# Fitting a nanobody to a DUF4333 protein

The target is a DUF4333 domain-containing protein from Pseudonocardia: MTTSHPRLRAALLLAGAAGLTLLTACGTSAPADAVEQQIVSQLGAATADCPDDLDGTVGAVLTCSATDATGSFDVTVTVTSLTGSDIAFDMERVS

The starting binder is a nanobody: QVQLVESGGGLVQAGGSLRLSCAASGFTFDVWRMEWYRQAPGKEREGVALAESNGHGTRYADSVKGRFTISRDNAKNTVYLQMNSLKPEDTAVYYCNVWVVPSPGRLSYYWGQGTQVTVSA

Predicted complex (target, then binder):
Amino acid sequence: MTTSHPRLRAALLLAGAAGLTLLTACGTSAPADAVEQQIVSQLGAATADCPDDLDGTVGAVLTCSATDATGSFDVTVTVTSLTGSDIAFDMERVS
Amino acid sequence: QVQLVESGGGLVQAGGSLRLSCAASGFTFDVWRMEWYRQAPGKEREGVALAESNGHGTRYADSVKGRFTISRDNAKNTVYLQMNSLKPEDTAVYYCNVWVVPSPGRLSYYWGQGTQVTVSA
Repeated sequence: MTTSHPRLRAALLLAGAAGLTLLTACGTSAPADAVEQQIVSQLGAATADCPDDLDGTVGAVLTCSATDATGSFDVTVTVTSLTGSDIAFDMERVS
Repeated sequence: QVQLVESGGGLVQAGGSLRLSCAASGFTFDVWRMEWYRQAPGKEREGVALAESNGHGTRYADSVKGRFTISRDNAKNTVYLQMNSLKPEDTAVYYCNVWVVPSPGRLSYYWGQGTQVTVSA
């Protein structure tokens, strides 16, 4: 049977035959409150509410709501890369 | 360097109890959610229990609710999983997991090496 962390190795084995292979964080997701804190600190929001944890898969998208002095807006959070155990993501105000 | 080290696994008869520990180092322990996962042979890794950061509560998979209790001791940088009324289907390698923020726009996750729990009929 597979090792303790088989998904990354299986994904790598498929890359050459099927074209696009997505990188994953081995079935775990980043806590919603960690993403919310990044929205508050990086976009200057007063509050942020993410409905789910952020899936650790490159290309994963999470839409959160946020507020500031002018009202409510949506934030699109997109995972852009995974290197080892480290993911990078973008946060973009939609409205 | 983030490290997570599980211990306390072993062989136990059905109906018995075990307490798992996960000793953590290399990060500010009390501000991050700590989670227990398990992986049985031939199955996908699944979430078992989580403890939100200091004072924010706990959640459990339905299959373990009422039998398992997660707790944390911030003074010892350790999270525990008390497993009672164990069943053969609880047999798995148990892992602890943490996500941290190393810098803006980044998130990092870490797994321990795992500890084997085997429940005999």

The site combines a target loop around T28, a helix carrying D33, A34 and Q38, and a strand that includes D86 to F89. The nanobody meets them mainly with CDR3, its third binding loop. Numbering is sequential along each chain and follows no antibody scheme.

Every structure here is a computed model, and every outcome is a prediction rather than a measurement. Each design edits the running best, initially the starting nanobody, and is compared with it.

## CDR3 along the helix and strand

The first design combines S103Q and S108N. S103 grazes target Q38, while S108 hydrogen-bonds to target D86. Predicted binding is much weaker, and no reliable pose emerges. Disturbing the D86 bond may matter, but the edits cannot be separated.

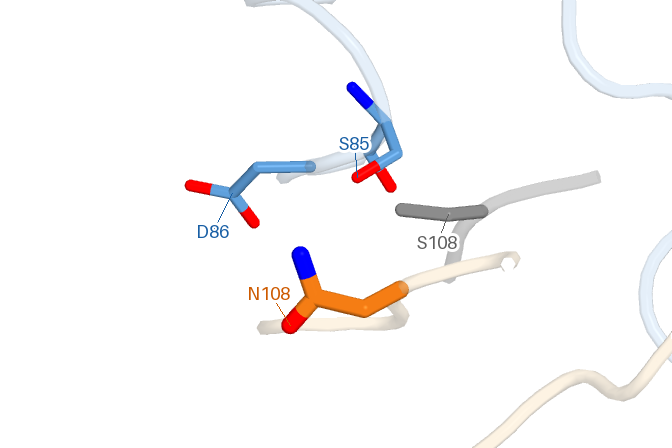
S108N near target S85 and D86, with the old side chain gray, the new one orange and target residues blue. Only one of the repeated predictions is pictured each time, with dashes for its possible hydrogen bonds; the text follows the consensus of the predictions, so the two can differ.

P104M replaces a proline resting against target Q42. The edit is predicted to weaken binding. Methionine still touches Q42, and binder N97 gains packing against target T28, so the contacts do not explain the loss. Proline's rigidity may help shape the loop.

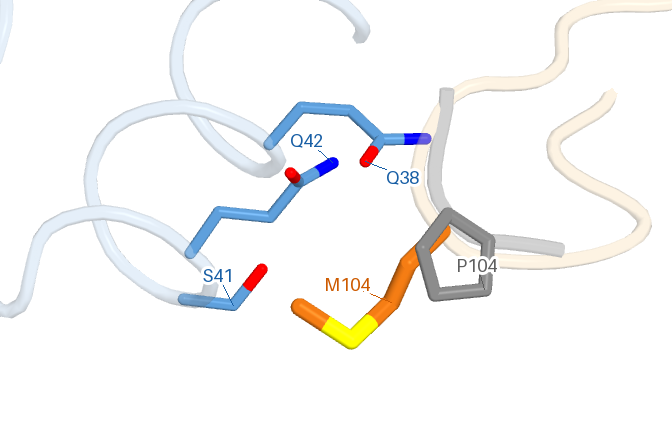
P104M near target Q38, S41 and Q42, with the old binder overlaid on the new pose.

Next come R106K and S108G. R106 lies against target A88 and hydrogen-bonds through its backbone to Q38; S108 bonds to target D86. The pair is predicted to weaken binding greatly, leaving no dependable pose. Glycine removes the bonding hydroxyl and may loosen the strand, though lysine could contribute too.

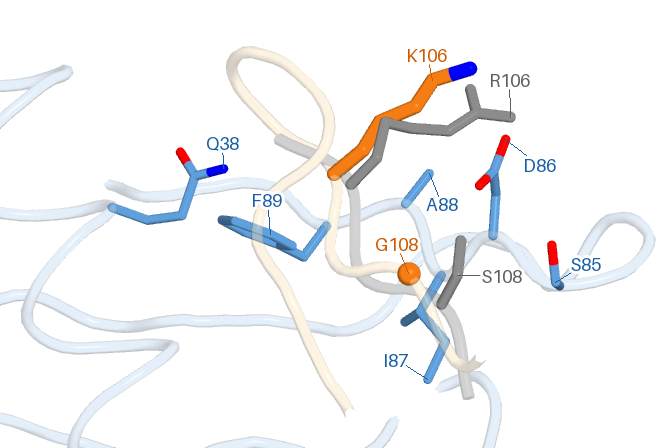
R106K and S108G beside target Q38 and S85 to F89.

L107Y and Y110F change neighboring parts of CDR3. L107 nestles among target A30, I87 and F89, pairing backbones with I87, while Y110 only brushes target S85. Predicted binding is far weaker, with no convincing pose. Tyrosine may fit leucine's space poorly, but neither edit is isolated.

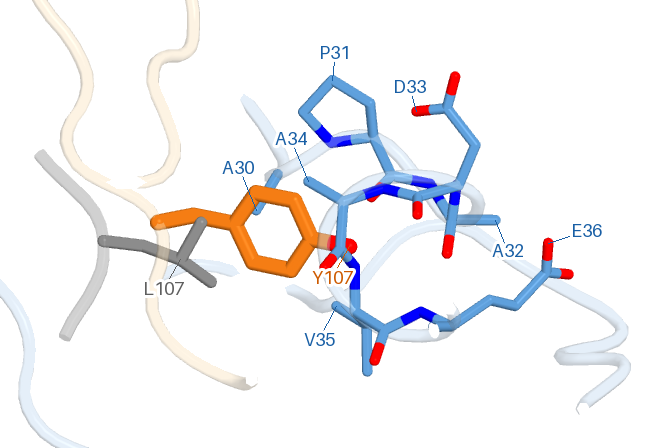
L107Y overlaid on the earlier pose, beside target A30 to E36.

## CDR2 opposite the helix

E52Y replaces a glutamate close to another negative charge, target D33. Predicted binding is much weaker, and the nanobody has no trustworthy placement. Removing a like charge would ordinarily seem helpful, so the contacts leave this unexplained.

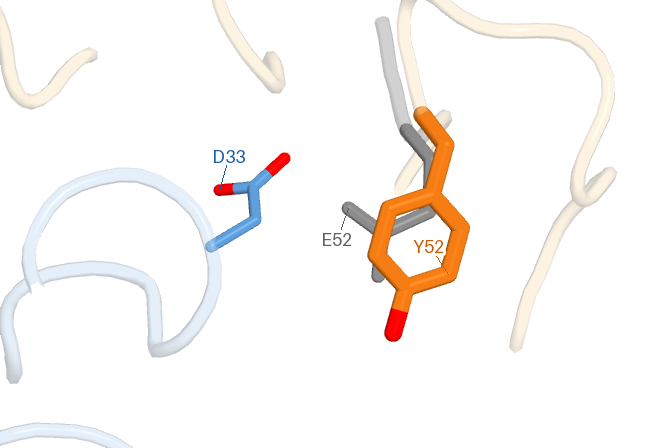
E52Y overlaid on the earlier pose, near target D33.

## Between the target's loop and strand

Y109E changes a tyrosine that touches target A25, T28 and S85, with backbone hydrogen bonds to S85. It is predicted to weaken binding. Glutamate keeps those bonds and adds one to T28, but the pose shifts, and binder Y37 and N97 lose their own T28 bonds. The ring probably helps position this loop.

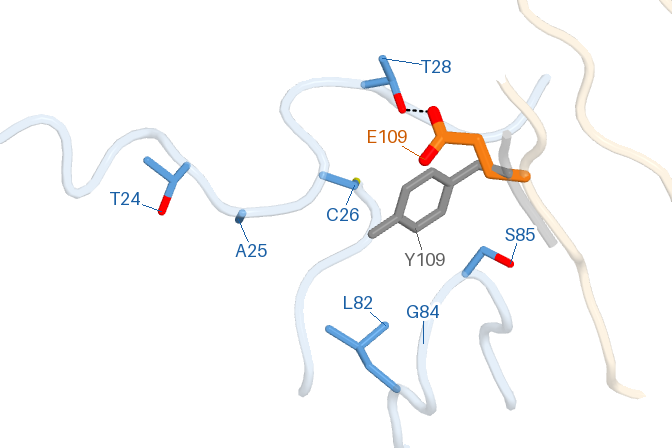
Y109E among target A25, T28 and S85.

V101P and L107W alter the valine against target Q38 and the leucine among target A30, I87 and F89. Together they are predicted to weaken binding sharply, and no reliable pose results. Proline could distort the backbone, tryptophan could crowd the interface, or both.

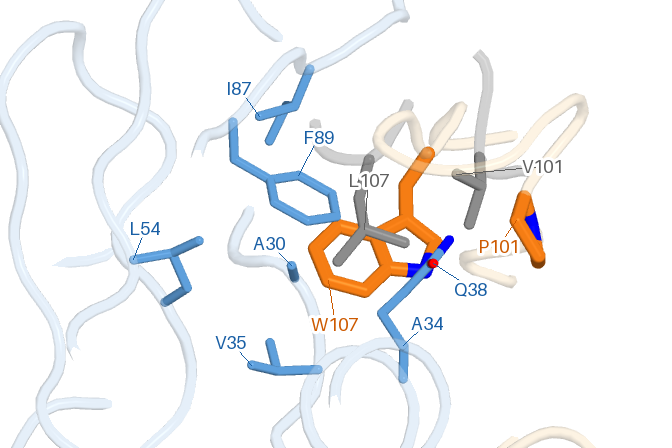
L107W and V101P near target A30, Q38, I87 and F89.

Y109G removes the side chain lying against target A25, T28 and S85. Predicted binding is far weaker. Backbone pairing with S85 survives, but the pose shifts and, despite new contacts elsewhere, binder Y37 and N97 again lose their T28 bonds. Backbone pairing alone appears insufficient here.

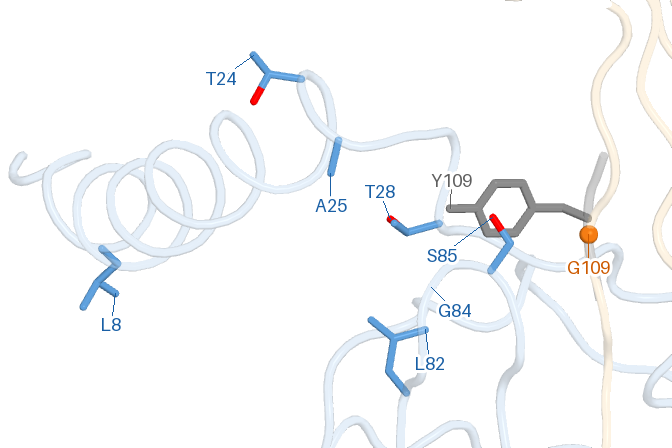
Y109G near target A25, T28 and S85.

L107K with Y109F changes both the leucine facing target I87 and F89 and the tyrosine against T28. Predicted binding is much weaker, with the pose unresolved. Placing a charge among nonpolar residues is a plausible cost; phenylalanine's own effect is unknown.

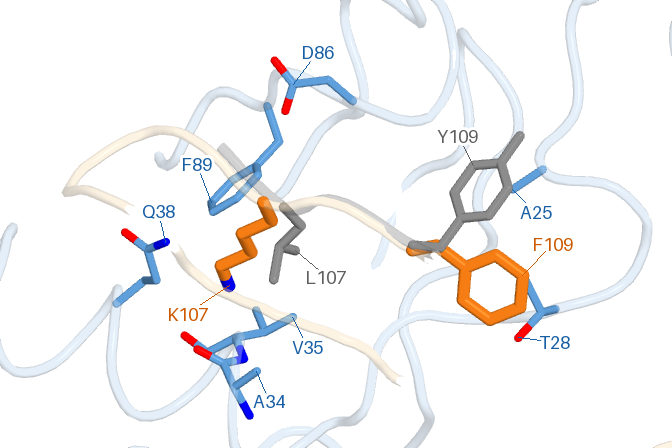
L107K and Y109F overlaid on the earlier pose, near target T28, A34 and F89.

## Around target D86 and Q38

S108R replaces the serine that hydrogen-bonds to target D86. The edit is predicted to strengthen binding and joins the running best. Arginine forms a salt bridge with D86 and lies against both S85 and D86, so its charge and reach probably suit this acidic spot.

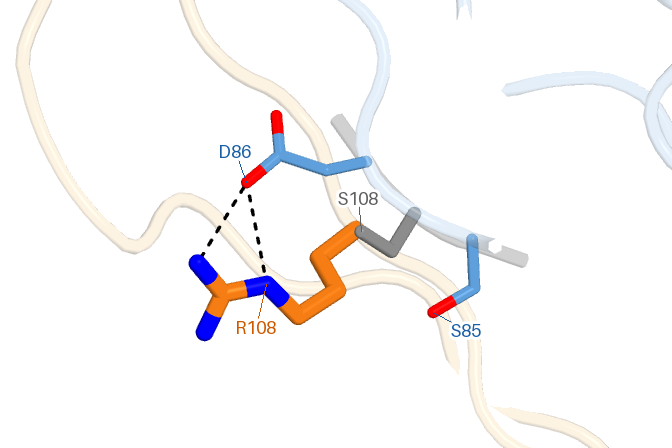
S108R beside target S85 and D86.

V101S and R106H follow. V101 touches target Q38, while R106 contacts target Q38 and A88 and now also forms a salt bridge with D86. Predicted binding is stronger, and both edits carry forward. Serine hydrogen-bonds to Q38; histidine hydrogen-bonds to D86 and rests against D86 and A88. Binder V31 gains a backbone bond to target Q37, and binder L107 trades target A30 for A34. Better polar matching may explain the gain, though neither edit earns credit alone.

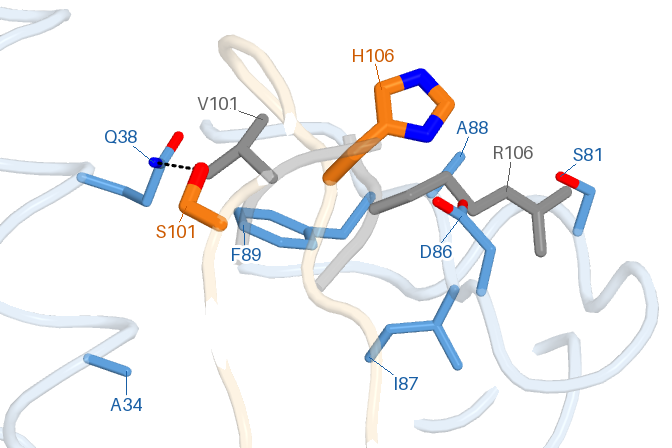
R106H and V101S near target Q38, D86 and A88.

Another design combines G47I, S53P, S103A and G105S. Framework G47 has no lasting target contact, and S53 and S103 skim target D33 and Q38, respectively. G105 bonds through its backbone to target Q38 and F89. The set is predicted to strengthen binding and becomes the running best. The pose shifts, yet these positions keep the same contacts, leaving the cause unclear. Altered loop shape is one possibility.

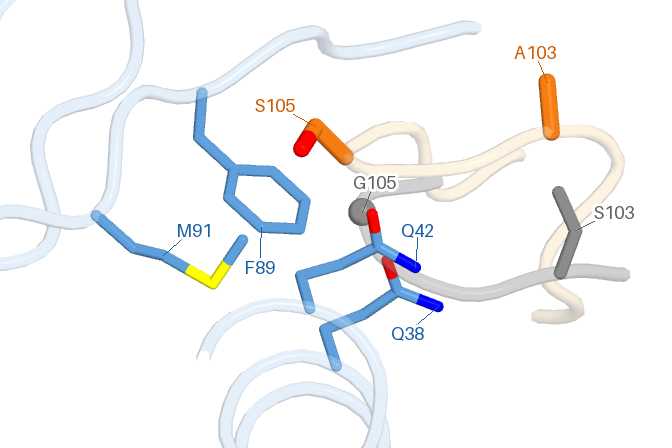
G105S and S103A near target Q38, Q42, F89 and M91.

## The nonpolar patch beside target F89

S101V and L107I change the serine bonded to target Q38 and the leucine against target A34, I87 and F89. Predicted binding is much weaker. Valine touches Q38 without the hydrogen bond. Isoleucine gains target A30 and V35 but loses its packing against I87, and binder Y37 and N97 lose their T28 bonds. Valine served in earlier designs, which suggests, without proving, that isoleucine's branching fits poorly.

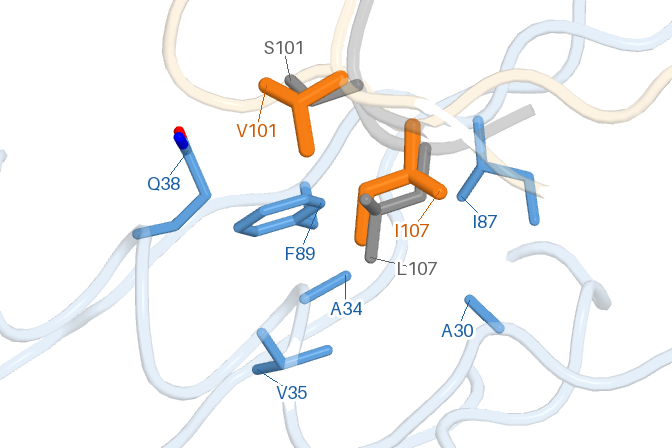
L107I and S101V among target A34, V35, Q38, I87 and F89.

L107R changes only that leucine, again next to target A34, I87 and F89. It is predicted to weaken binding severely, with no credible pose. Like the other replacements here, it suggests a space suited to leucine's shape and nonpolar character.

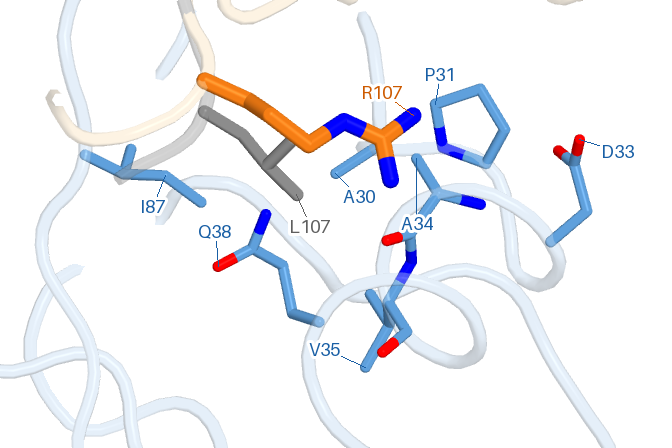
L107R overlaid on the earlier pose, near target A34, V35 and I87.

## From the strand to the T28 loop

E52D, S105G, H106R and Y109A come together. On the target, E52 neighbors D33, S105 bonds to Q38 and F89, H106 contacts D86 and A88, and Y109 touches A25, T28 and S85. Predicted binding is far weaker. D52 and G105 keep their predecessors' contacts, and R106 forms a salt bridge with D86. Alanine retains only backbone pairing with S85, while binder Y37, N97 and W99 lose their T28 bonds. The resemblance to Y109G makes the missing ring a suspect.

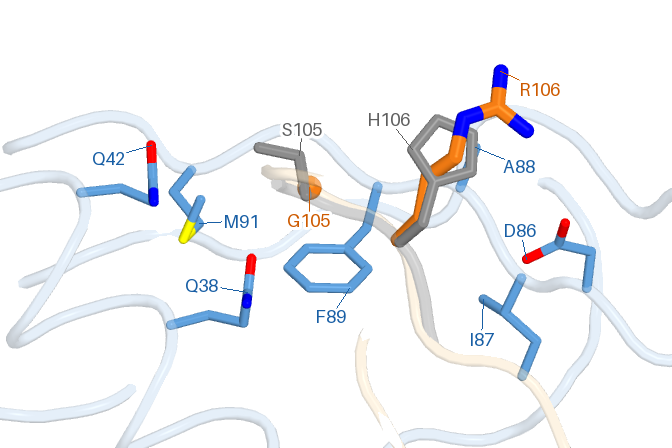
S105G and H106R near target Q38, D86, A88 and F89.

N97S shortens an asparagine that hydrogen-bonds to target T28. Predicted binding is weaker. Serine makes no persistent contact, and T28 also loses its bond to binder Y37 and its packing with Y109. These interactions seem to support one another.

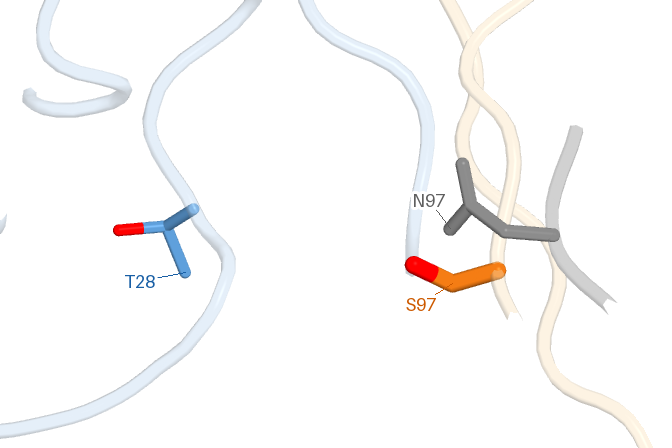
N97S near target T28.

W99Y and Y109L edit aromatic residues at the same loop. W99 spreads over target A25, T28 to P31 and I87, hydrogen-bonding to T28 and S29; Y109 touches target A25, T28 and S85. The pair is predicted to weaken binding greatly. Both replacements still reach T28, but neither touches A25. Binder Y37 and N97 lose their T28 bonds, and H106 its bond to target D86. The smaller side chains may support the loop less well.

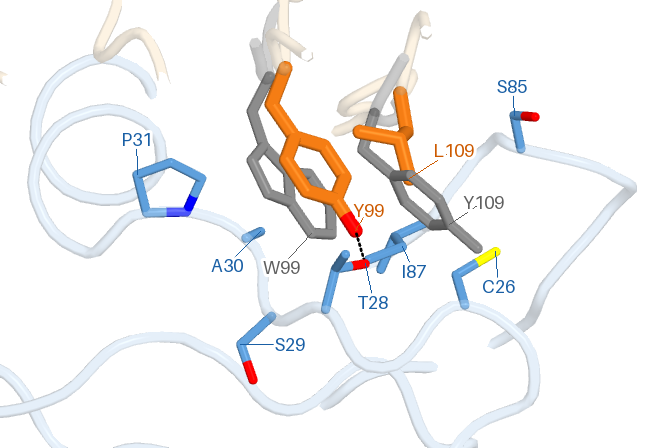
W99Y and Y109L near target T28 to P31, S85 and I87.

## What this target wants

The overall best carries G47I, S53P, V101S, S103A, G105S, R106H and S108R: QVQLVESGGGLVQAGGSLRLSCAASGFTFDVWRMEWYRQAPGKEREIVALAEPNGHGTRYADSVKGRFTISRDNAKNTVYLQMNSLKPEDTAVYYCNVWVSPAPSHLRYYWGQGTQVTVSA

Its predicted binding is much stronger than the starting nanobody's, and its interface is modeled with confidence.

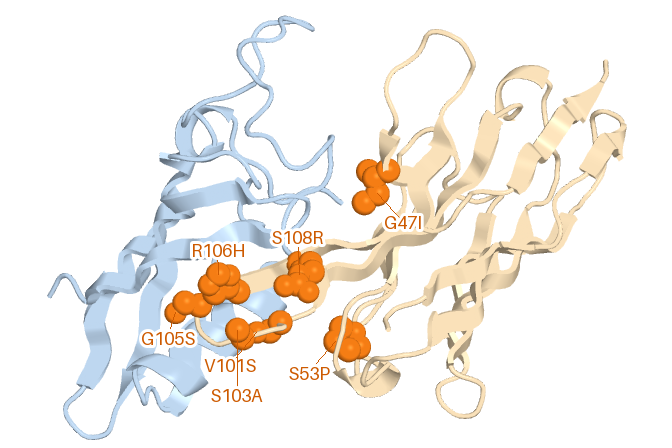
The whole complex, with the target pale blue, the binder pale orange and side chains that differ from the start as orange spheres.

The predictions favor a CDR3 whose backbone at 105, 107 and 109 pairs with target F89, I87 and S85. Leucine at 107 suits the nonpolar patch, and proline is preferred to methionine at 104. Around target T28, the models favor large aromatics at binder 99 and 109, with hydrogen bonds from Y37 and N97. Facing target D86 and Q38, they favor polar partners: arginine at 108, and histidine at 106 together with serine at 101.

The predictions argue against charge at 107 and, less directly, extra bulk or different branching there. They also discourage removing the ring at 109, shortening N97, or placing tyrosine at 52, however awkward that glutamate looks beside target D33.